The target is a bacterial protein containing the C-terminal domain of an AMP-binding enzyme, and the sequence used here may be just one domain of it. The binder is a nanobody, with its three variable loops called CDR1, CDR2 and CDR3.

Target sequence: MIISGGENIHPVEIEDVLARHAGVKDVAVIGEPDEKWGERVVAFVVPASALTADALDQHCRASGDLANFKRPRRFVFVAAIPKTASGKILRRLLRHGQYTEVRP

Starting nanobody: QVQLQESGGGLVQAGGSLRLSCAASGSVSSIDMTGWYRQAPGKEREFVAAIISDGNTFYADSVKGRFTISRDNAKNTVYLQMNSLKPEDTAVYYCAVLLIGDDDPEYWGQGTQVTVSS

Co-folded model of the target and the binder:
Amino acid sequence: MIISGGENIHPVEIEDVLARHAGVKDVAVIGEPDEKWGERVVAFVVPASALTADALDQHCRASGDLANFKRPRRFVFVAAIPKTASGKILRRLLRHGQYTEVRP
Amino acid sequence: QVQLQESGGGLVQAGGSLRLSCAASGSVSSIDMTGWYRQAPGKEREFVAAIISDGNTFYADSVKGRFTISRDNAKNTVYLQMNSLKPEDTAVYYCAVLLIGDDDPEYWGQGTQVTVSS
């Protein structure tokens, strides 16, 4: 759970919206420290095709399923999302920089 | 429900090697990830290495190629083999575990000091 500006945000809700975009192969959402909000939403995306942060932001806005404070403030494009054998996203490893950034 | 005991720290000359151990007891079947972290004086604790339940390993860039994390399931012990040690590796090393179902580690060892002299 992410807490931003005193609001509770569940990563899966945002991940579900982002996963609907055809250019998204895989996605994980975390909170990162923010001086103003405590935490802000960051999305880590494995691209399936050419993809931009602006396209994903417009996708989130157009979906209608996310309140403004839940939309990612930053997108990071990565080669893979760290997971257990059962498929559980290891968000702590993302917080520790355990990913390879890629150009979308 | 999990207790962690680090060992294997000490004083070593630059270029030398040490092997740290993190022995786990209690509800060890619930461990999803075991990690090593370190904290030098006046600095924040930083990630070093982790091994997850499927055997995959992860390393901070500063230690890749020099450190190897491994696990002995029979002993419920995770090891950190530290080779080619440098003075900047000097720190207190902590092991920590992430349990199945948890997002944050709740169980930390007390730490073991590693000192690398030039």
């Amino acid at each position: 759970m992410i807490i931003s500006g005193g609001e509770n945000i569940h990563p899966v809700e945002i991940e579900d919206v982002l996963a609907r975009h055809a250019g998204v192969k895989d996605v994980a959402v975390i909170g990162e420290p923010d001086e103003k909000w405590g935490e802000r939403v960051v999305a880590f995306v494995v691209p399936a095709s050419a993809l931009t942060a602006d396209a994903l932001d417009q996708h989130c806005r157009a979906s209608g399923d996310l309140a403004n404070f839940k939309r990612p403030r930053r997108f990071v494009f990565v080669a893979a999302i760290p997971k257990t054998a059962s498929g559980k996203i290891l968000r702590r490893l993302l917080r520790h920089g355990q990913y390879t950034e890629v150009r979308p | 429900q999990v207790q962690l005991q680090e060992s294997g720290g000490g004083l070593v000359q630059a270029g030398g090697s040490l092997r740290l151990s993190c022995a786990a007891s209690g509800s060890v079947s619930s461990i999803d990830m075991t990690g090593w972290y370190r904290q030098a004086p006046g600095k924040e604790r930083e990630f070093v290495a982790a091994i997850i339940s499927d055997g995959n390993t992860f390393y901070a860039d500063s230690v890749k190629g020099r450190f190897t994390i491994s696990r002995d399931n029979a002993k419920n012990t995770v090891y950190l083999q530290m080779n080619s040690l440098k003075p900047e590796d000097t720190a207190v090393y902590y092991c920590a575990v992430l349990l199945i179902g948890d997002d944050d580690p709740e169980y930390w060892g007390q730490g073991t000091q590693v000192t690398v002299s030039s």

The site on the target combines loop residues Pro82, Lys83, Thr84, Ala85, Lys88, Leu90 and Gln98 with helical residues Arg92, Leu93, Arg95 and His96. Numbering runs sequentially along each chain, without an antibody scheme. Every structure and binding outcome here is computed, not measured.

Each trial alters the working design, meaning the best nanobody so far, and is compared with it.

## Trial 1: position 58

The binder's Phe58, in CDR2, rests against the target's Pro82, Leu93 and Gln98. What follows from changing phenylalanine 58 to serine?

Result: The variant underperforms in silico and is set aside. The model cannot place it reliably, probably because a small, polar serine leaves a largely nonpolar patch uncovered.

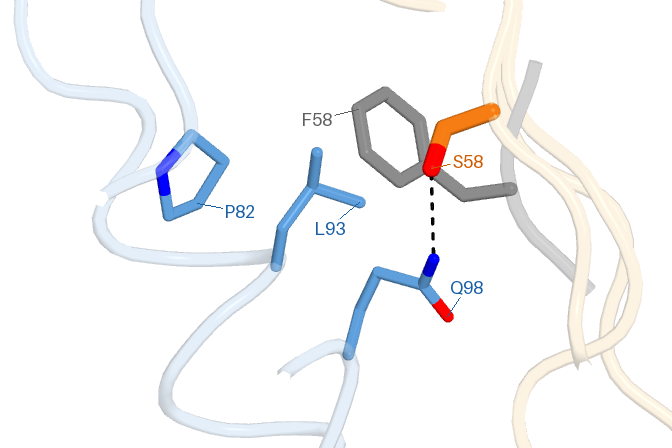
Phenylalanine 58 to serine near Pro82, Leu93 and Gln98, with the old side chain gray, the new one orange and target residues blue. Only one of the repeated predictions is pictured each time, with dashes for its possible hydrogen bonds; some don't hold up in repeat predictions, and the text doesn't count them.

## Trial 2: positions 52, 54 and 58

In CDR2, Ile52 contacts the target's Leu90, Asp54 contacts Ala85, and Phe58 covers Pro82 and Leu93. What if isoleucine 52 goes to proline, aspartate 54 to serine and phenylalanine 58 to aspartate?

Result: Predicted affinity is lower, with no dependable pose. Charge on a nonpolar patch and a proline constraining the backbone are both plausible costs, but neither is isolated.

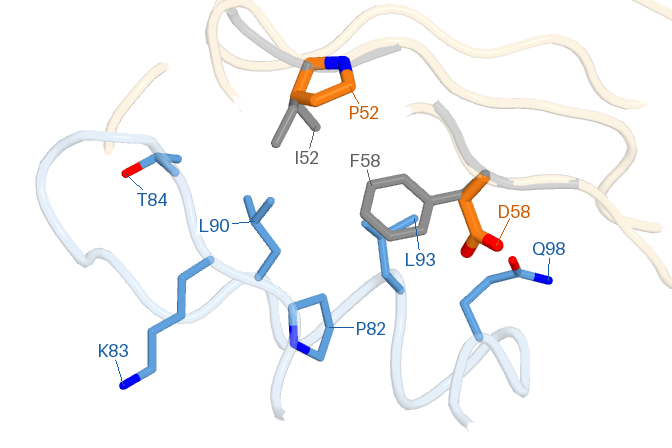
Phenylalanine 58 to aspartate and isoleucine 52 to proline, overlaid on the earlier pose near Pro82, Leu90 and Leu93.

## Trial 3: position 59

The binder's Tyr59, in CDR2, hydrogen-bonds through its backbone to the target's Gln98. How does tyrosine 59 to threonine fare?

Result: The change is predicted to be neutral, and Tyr59 stays. Threonine keeps the bond, as expected of a contact made by the main chain.

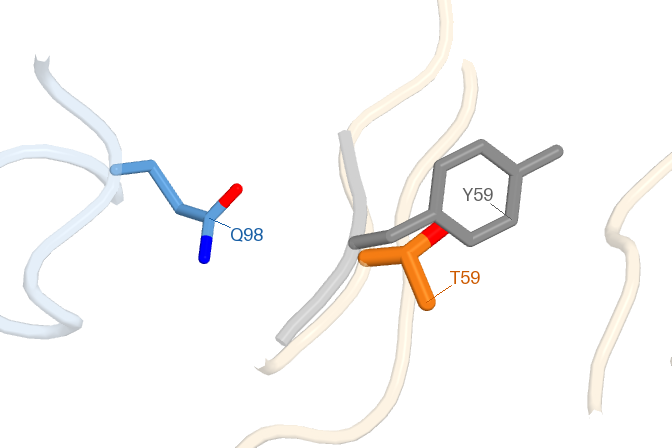
Tyrosine 59 to threonine beside the target's Gln98.

## Trial 4: position 59

With that same backbone bond to Gln98 in play, what does tyrosine 59 to leucine do?

Result: Predicted affinity is about the same, so the working design stands. The bond survives again, suggesting that neither the ring nor the hydroxyl contributes much.

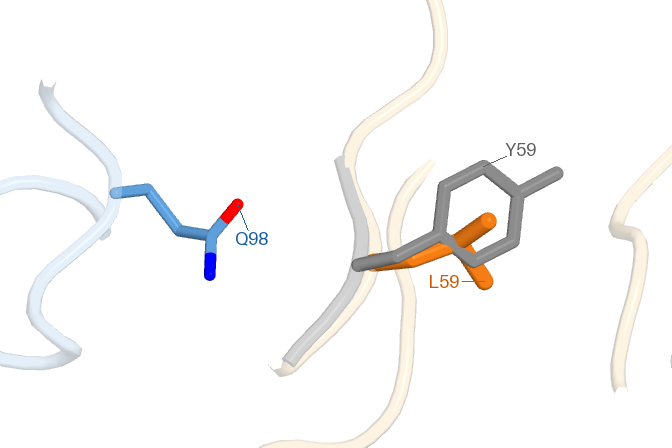
Tyrosine 59 to leucine beside the target's Gln98.

## Trial 5: positions 32, 33 and 105

In CDR1, Asp32 touches the target's Thr84 and Met33 touches Leu93, while Pro105 in CDR3 meets Arg92. What comes of aspartate 32 to histidine, methionine 33 to tryptophan and proline 105 to tyrosine?

Result: This variant is less likely to bind, by the model, and its position is uncertain. Three larger, aromatic side chains may crowd the interface, though their separate effects are unknown.

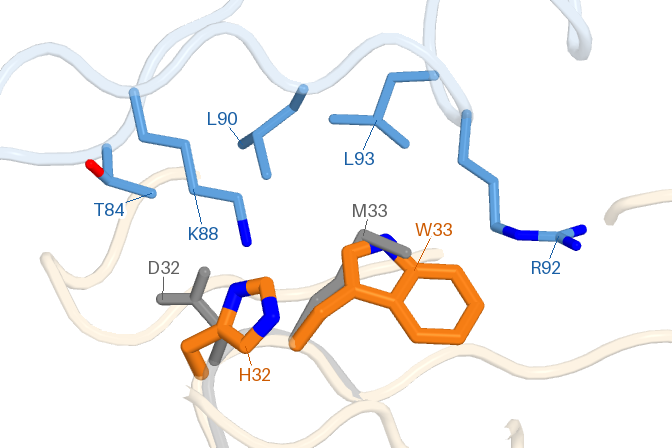
Methionine 33 to tryptophan and aspartate 32 to histidine, overlaid on the earlier pose near Thr84, Lys88 and Leu93.

## Trial 6: positions 54, 98 and 104

Asp54 contacts the target's Ala85. In CDR3, Leu98 grazes Leu90 and Asp104 forms a salt bridge with Arg92. What about aspartate 54 to threonine, leucine 98 to valine and aspartate 104 to glutamate?

Result: The combination is predicted to be deleterious and yields no trustworthy pose. Glutamate keeps the charge, but its extra length might misalign the salt bridge, and valine offers less packing surface.

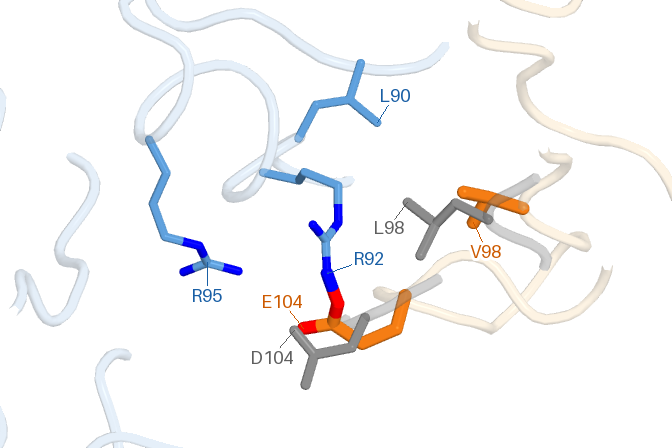
Aspartate 104 to glutamate and leucine 98 to valine near Leu90, Arg92 and Arg95.

## Trial 7: positions 53, 98 and 100

Ser53 in CDR2 and Ile100 in CDR3 have no consistent target contact, and the binder's Leu98 only brushes Leu90. What happens with serine 53 to aspartate, leucine 98 to isoleucine and isoleucine 100 to valine?

Result: Predicted affinity is far higher, and all three changes enter the working design. Asp53 lies against the target's Thr84 and hydrogen-bonds to the backbone of Ala85. Ile98 meets Arg92, Val100 lightly touches Lys88, and the binder's Leu99 gains a backbone hydrogen bond to Lys88. A carboxylate is a good acceptor for a loop's backbone NH, but this trial cannot divide the credit.

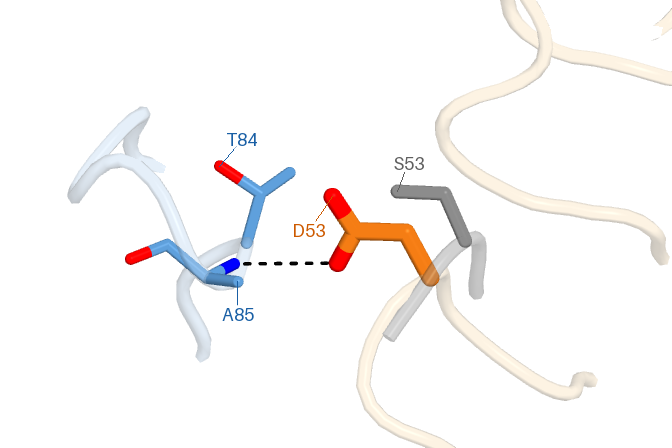
Serine 53 to aspartate beside the target's Thr84 and Ala85.

## Trial 8: position 98

The binder's Ile98 now sits against the target's Arg92. What is the effect of isoleucine 98 to alanine?

Result: Alanine underperforms in silico, so isoleucine stays. Ala98 hardly reaches Arg92, and a new contact from the binder's Met33 to that arginine does not compensate. Isoleucine probably supplies useful packing against the arginine's hydrocarbon stem.

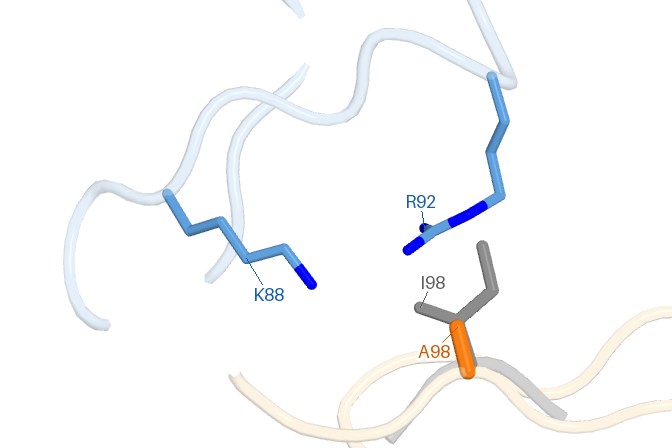
Isoleucine 98 to alanine near the target's Lys88 and Arg92.

## Trial 9: position 53

Asp53 touches the target's Thr84 and bonds to the Ala85 backbone. Where does aspartate 53 to glutamine lead?

Result: The variant is much less likely to bind, by the model. Gln53 holds no lasting contact, and the binder's Asp32 also loses Thr84. The longer, uncharged side chain apparently cannot secure this loop, which points to Asp53 as an anchor.

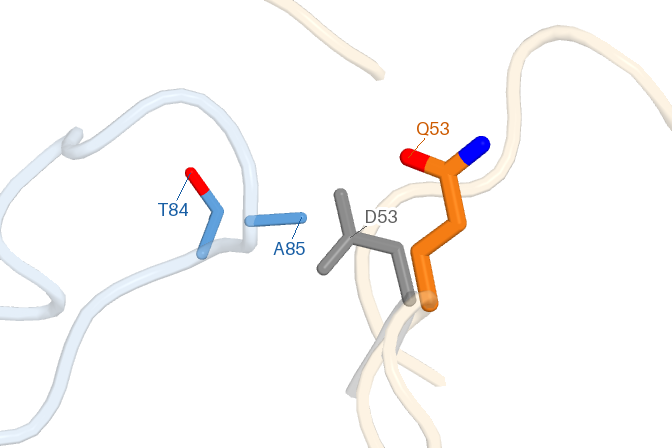
Aspartate 53 to glutamine beside the target's Thr84 and Ala85.

## Trial 10: positions 28, 52 and 53

Val28 in CDR1 has no regular target contact, Ile52 meets Leu90, and Asp53 engages Thr84 and Ala85. What if valine 28 goes to threonine, isoleucine 52 to phenylalanine and aspartate 53 to serine?

Result: Predicted affinity is far lower, and no reliable pose emerges. Serine made no steady contact here in the starting design, so losing aspartate is a likely cause. The bulkier Phe52 may add strain.

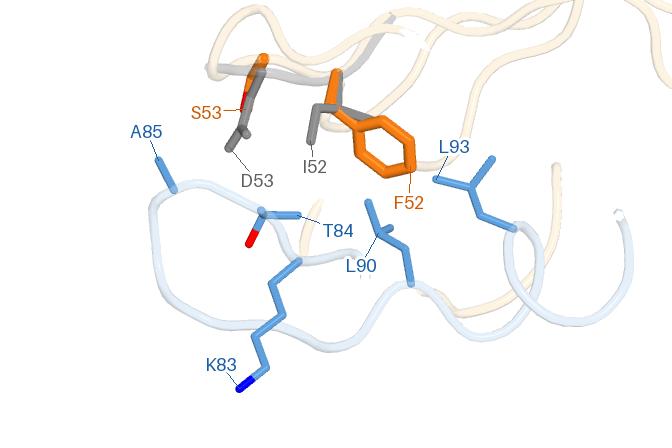
Isoleucine 52 to phenylalanine and aspartate 53 to serine, overlaid on the earlier pose near Thr84, Ala85 and Leu90.

## Trial 11: position 54

The binder's Asp54 lies against the target's Ala85. What does aspartate 54 to threonine do by itself?

Result: It outperforms the working design in silico and is carried forward. Thr54 contacts both Thr84 and Ala85. Its methyl group may suit these small residues, and it removes a negative charge beside Asp53. The same change appeared in trial 6, where its companions or the absence of Asp53 may have masked the benefit.

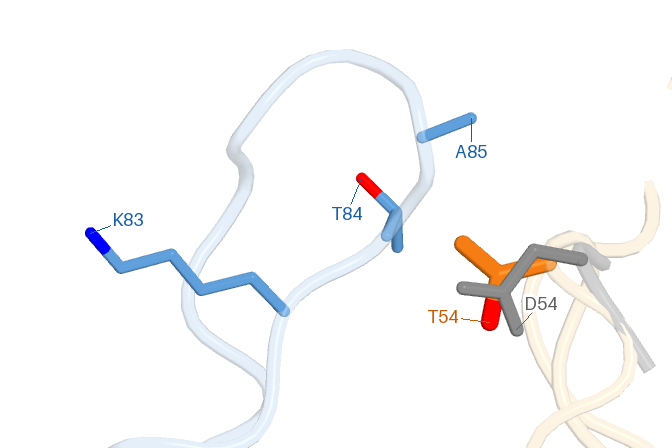
Aspartate 54 to threonine near the target's Lys83, Thr84 and Ala85.

## Trial 12: position 53

Asp53 now rests on both Thr84 and Ala85 of the target, keeping its hydrogen bond. How does aspartate 53 to lysine compare?

Result: The change is predicted to be strongly deleterious, leaving the pose unresolved. Lysine cannot accept that hydrogen bond, and it may be repelled by the target's nearby lysines.

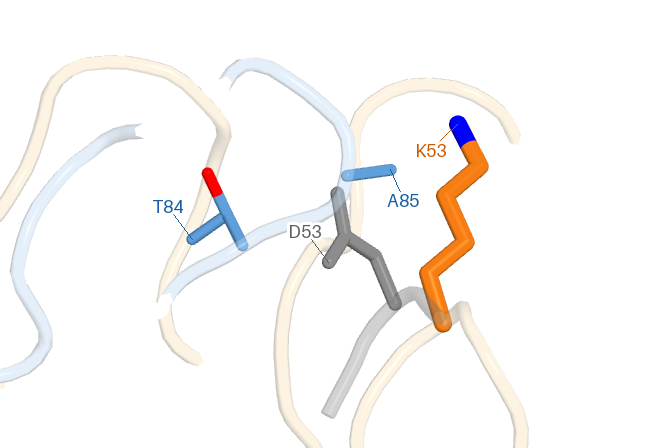
Aspartate 53 to lysine beside the target's Thr84 and Ala85.

## Trial 13: positions 32, 58 and 99

Asp32 touches the target's Thr84 and by now forms a salt bridge with Lys88. Phe58 covers Pro82, Leu93 and Gln98, and Leu99 bonds through its backbone to Lys88. What follows from aspartate 32 to phenylalanine, phenylalanine 58 to leucine and leucine 99 to isoleucine?

Result: The variant underperforms badly in silico and cannot be placed with confidence. Giving up a salt bridge and the flat ring at 58 could each contribute.

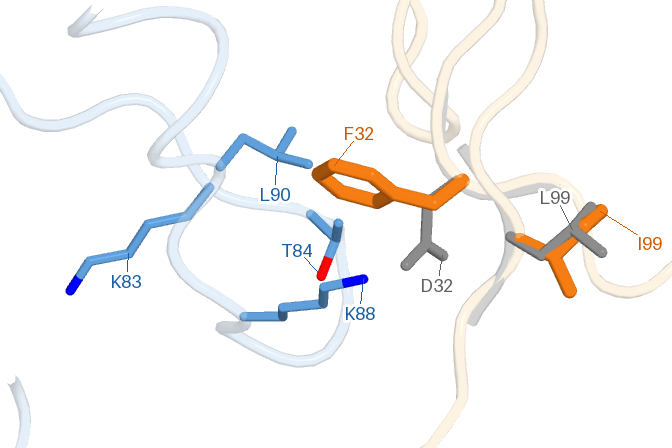
Aspartate 32 to phenylalanine and leucine 99 to isoleucine, overlaid on the earlier pose near Thr84, Lys88 and Leu90.

## Trial 14: position 58

Phe58 spans the target's Pro82, Leu93 and Gln98. What about phenylalanine 58 to tyrosine?

Result: Predicted affinity is essentially unchanged, and phenylalanine stays. Tyr58 touches the same residues, so the six-membered ring seems to do the work, with the hydroxyl merely tolerated.

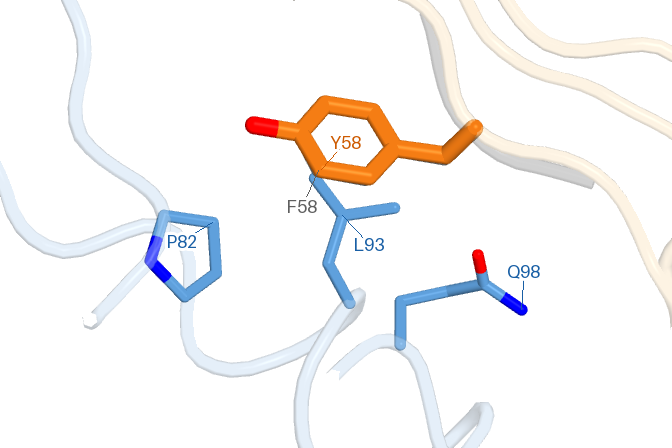
Phenylalanine 58 to tyrosine near the target's Pro82, Leu93 and Gln98.

## Trial 15: position 103

Asp103, in CDR3, only skims the target's Arg92. What does aspartate 103 to asparagine do?

Result: The change is predicted to be neutral and is not kept. Asn103 brushes Lys88, Arg91 and Arg92. Despite these basic neighbors, a charge at so peripheral a position appears to matter little.

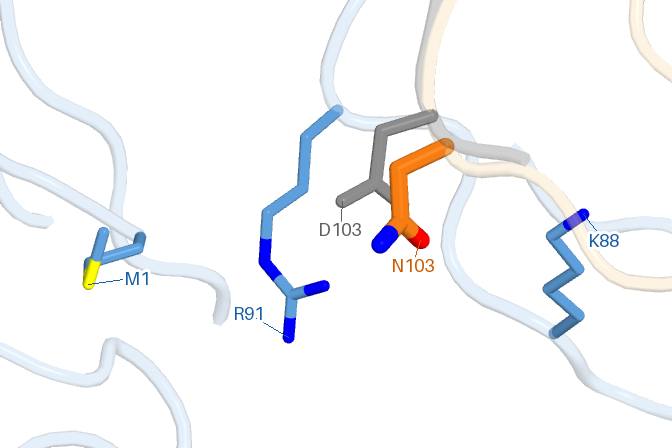
Aspartate 103 to asparagine near the target's Met1, Lys88 and Arg91.

## Trial 16: positions 53, 59 and 99

Asp53 holds the target's Thr84 and Ala85, while the backbones of Tyr59 and Leu99 bond to Gln98 and Lys88, respectively. What comes of aspartate 53 to glycine, tyrosine 59 to arginine and leucine 99 to methionine?

Result: By the model, this variant is far less likely to bind, and it has no settled pose. Losing Asp53 is the leading suspect, since backbone bonds can often survive a side-chain swap, but the other changes may contribute.

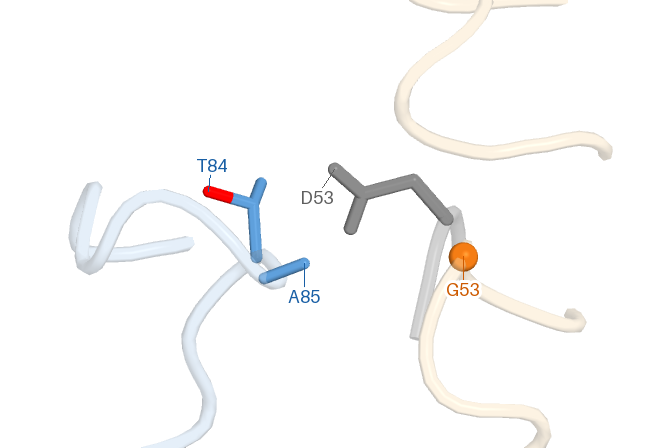
Aspartate 53 to glycine beside the target's Thr84 and Ala85.

## Trial 17: positions 53, 101 and 102

Asp53 engages the target's Thr84 and Ala85. In CDR3, Gly101 grazes Lys88 and Asp102 makes a backbone hydrogen bond to it. What if aspartate 53 goes to threonine, glycine 101 to alanine and aspartate 102 to threonine?

Result: Predicted affinity is much lower. Neither Thr53 nor Ala101 keeps a steady contact, although Thr102 retains the backbone bond and the binder's Val100 gains one to Lys88. The loss at 53 probably dominates, in line with the single changes there.

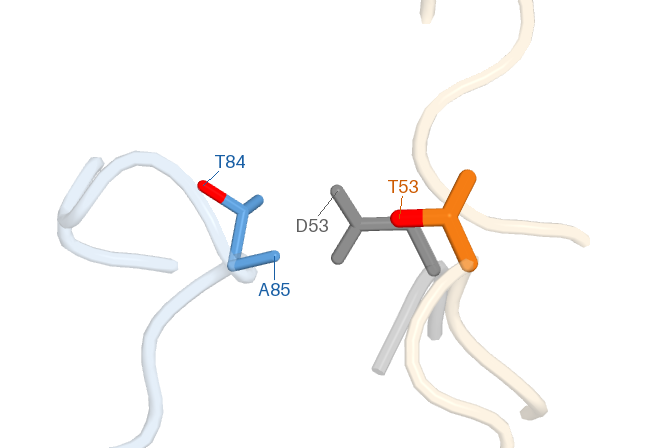
Aspartate 53 to threonine beside the target's Thr84 and Ala85.

## Trial 18: position 105

In the working design, Pro105 makes only glancing contact with the target's Arg92. How does proline 105 to isoleucine fare?

Result: The change is predicted to be beneficial and joins the working design. Ile105 makes fuller contact with Arg92, probably because its branched hydrocarbon reaches farther than proline's ring.

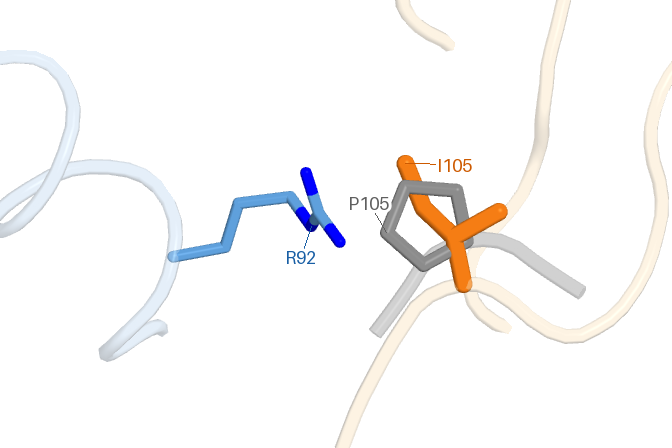
Proline 105 to isoleucine beside the target's Arg92.

## Trial 19: positions 52, 58 and 102

Ile52 meets the target's Leu90, Phe58 covers Pro82, Leu93 and Gln98, and the Asp102 backbone bonds to Lys88. What happens with isoleucine 52 to serine, phenylalanine 58 to histidine and aspartate 102 to alanine?

Result: The variant underperforms by a wide margin in silico, with no credible pose. Making two nonpolar contacts polar is a plausible reason, though no single change can be blamed.

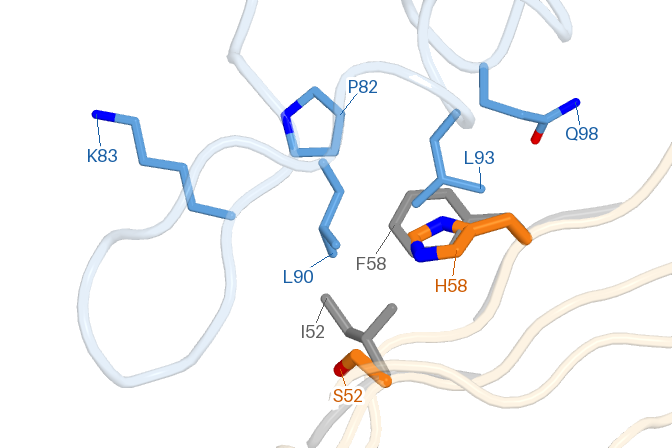
Phenylalanine 58 to histidine and isoleucine 52 to serine, overlaid on the earlier pose near Pro82, Leu90 and Leu93.

## What the predictions favor

The best design is the one from trial 18, carrying Asp53, Thr54, Ile98, Val100 and Ile105. Its predicted affinity is far higher than that of the starting nanobody, and its interface is modelled with confidence.

Final nanobody: QVQLQESGGGLVQAGGSLRLSCAASGSVSSIDMTGWYRQAPGKEREFVAAIIDTGNTFYADSVKGRFTISRDNAKNTVYLQMNSLKPEDTAVYYCAVILVGDDDIEYWGQGTQVTVSS

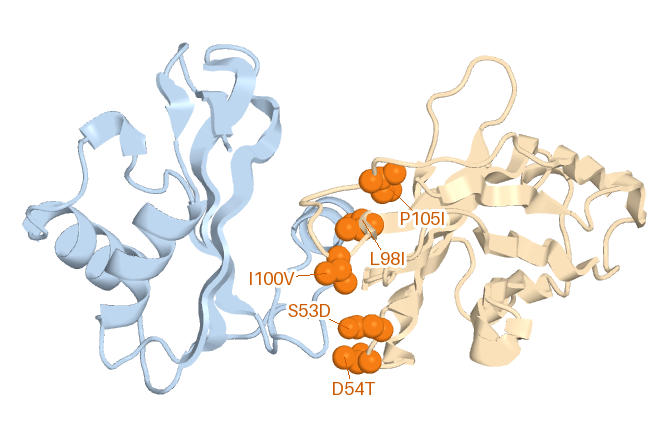
The whole final complex, with the target pale blue, the binder pale orange and side chains that differ from the start as orange spheres.

At the target's Thr84 and Ala85, the predictions favor a short, acidic hydrogen-bond acceptor at binder position 53, with threonine beside it at 54. Every variant that replaces Asp53 has far lower predicted affinity.

Over the target's Pro82, Leu93 and Gln98, they favor phenylalanine or tyrosine at 58. The binder's Met33 and framework Phe47 also cover Leu93, Ile52 meets Leu90, and framework Tyr37 hydrogen-bonds to His96, though none of these is tested alone.

The target's basic residues are met with both charge and packing. Asp32 pairs with Lys88 and Asp104 with Arg92, although neither is changed by itself. Isoleucine is favored over proline at 105 and over alanine at 98, apparently for packing against Arg92. Positions 59 and 102 bond through their backbones, and the single changes tried at 59 and 103 are predicted to be neutral.

The things to avoid, by these predictions, are losing the carboxylate at 53, putting a small polar residue at 58, and shrinking the side chain at 98.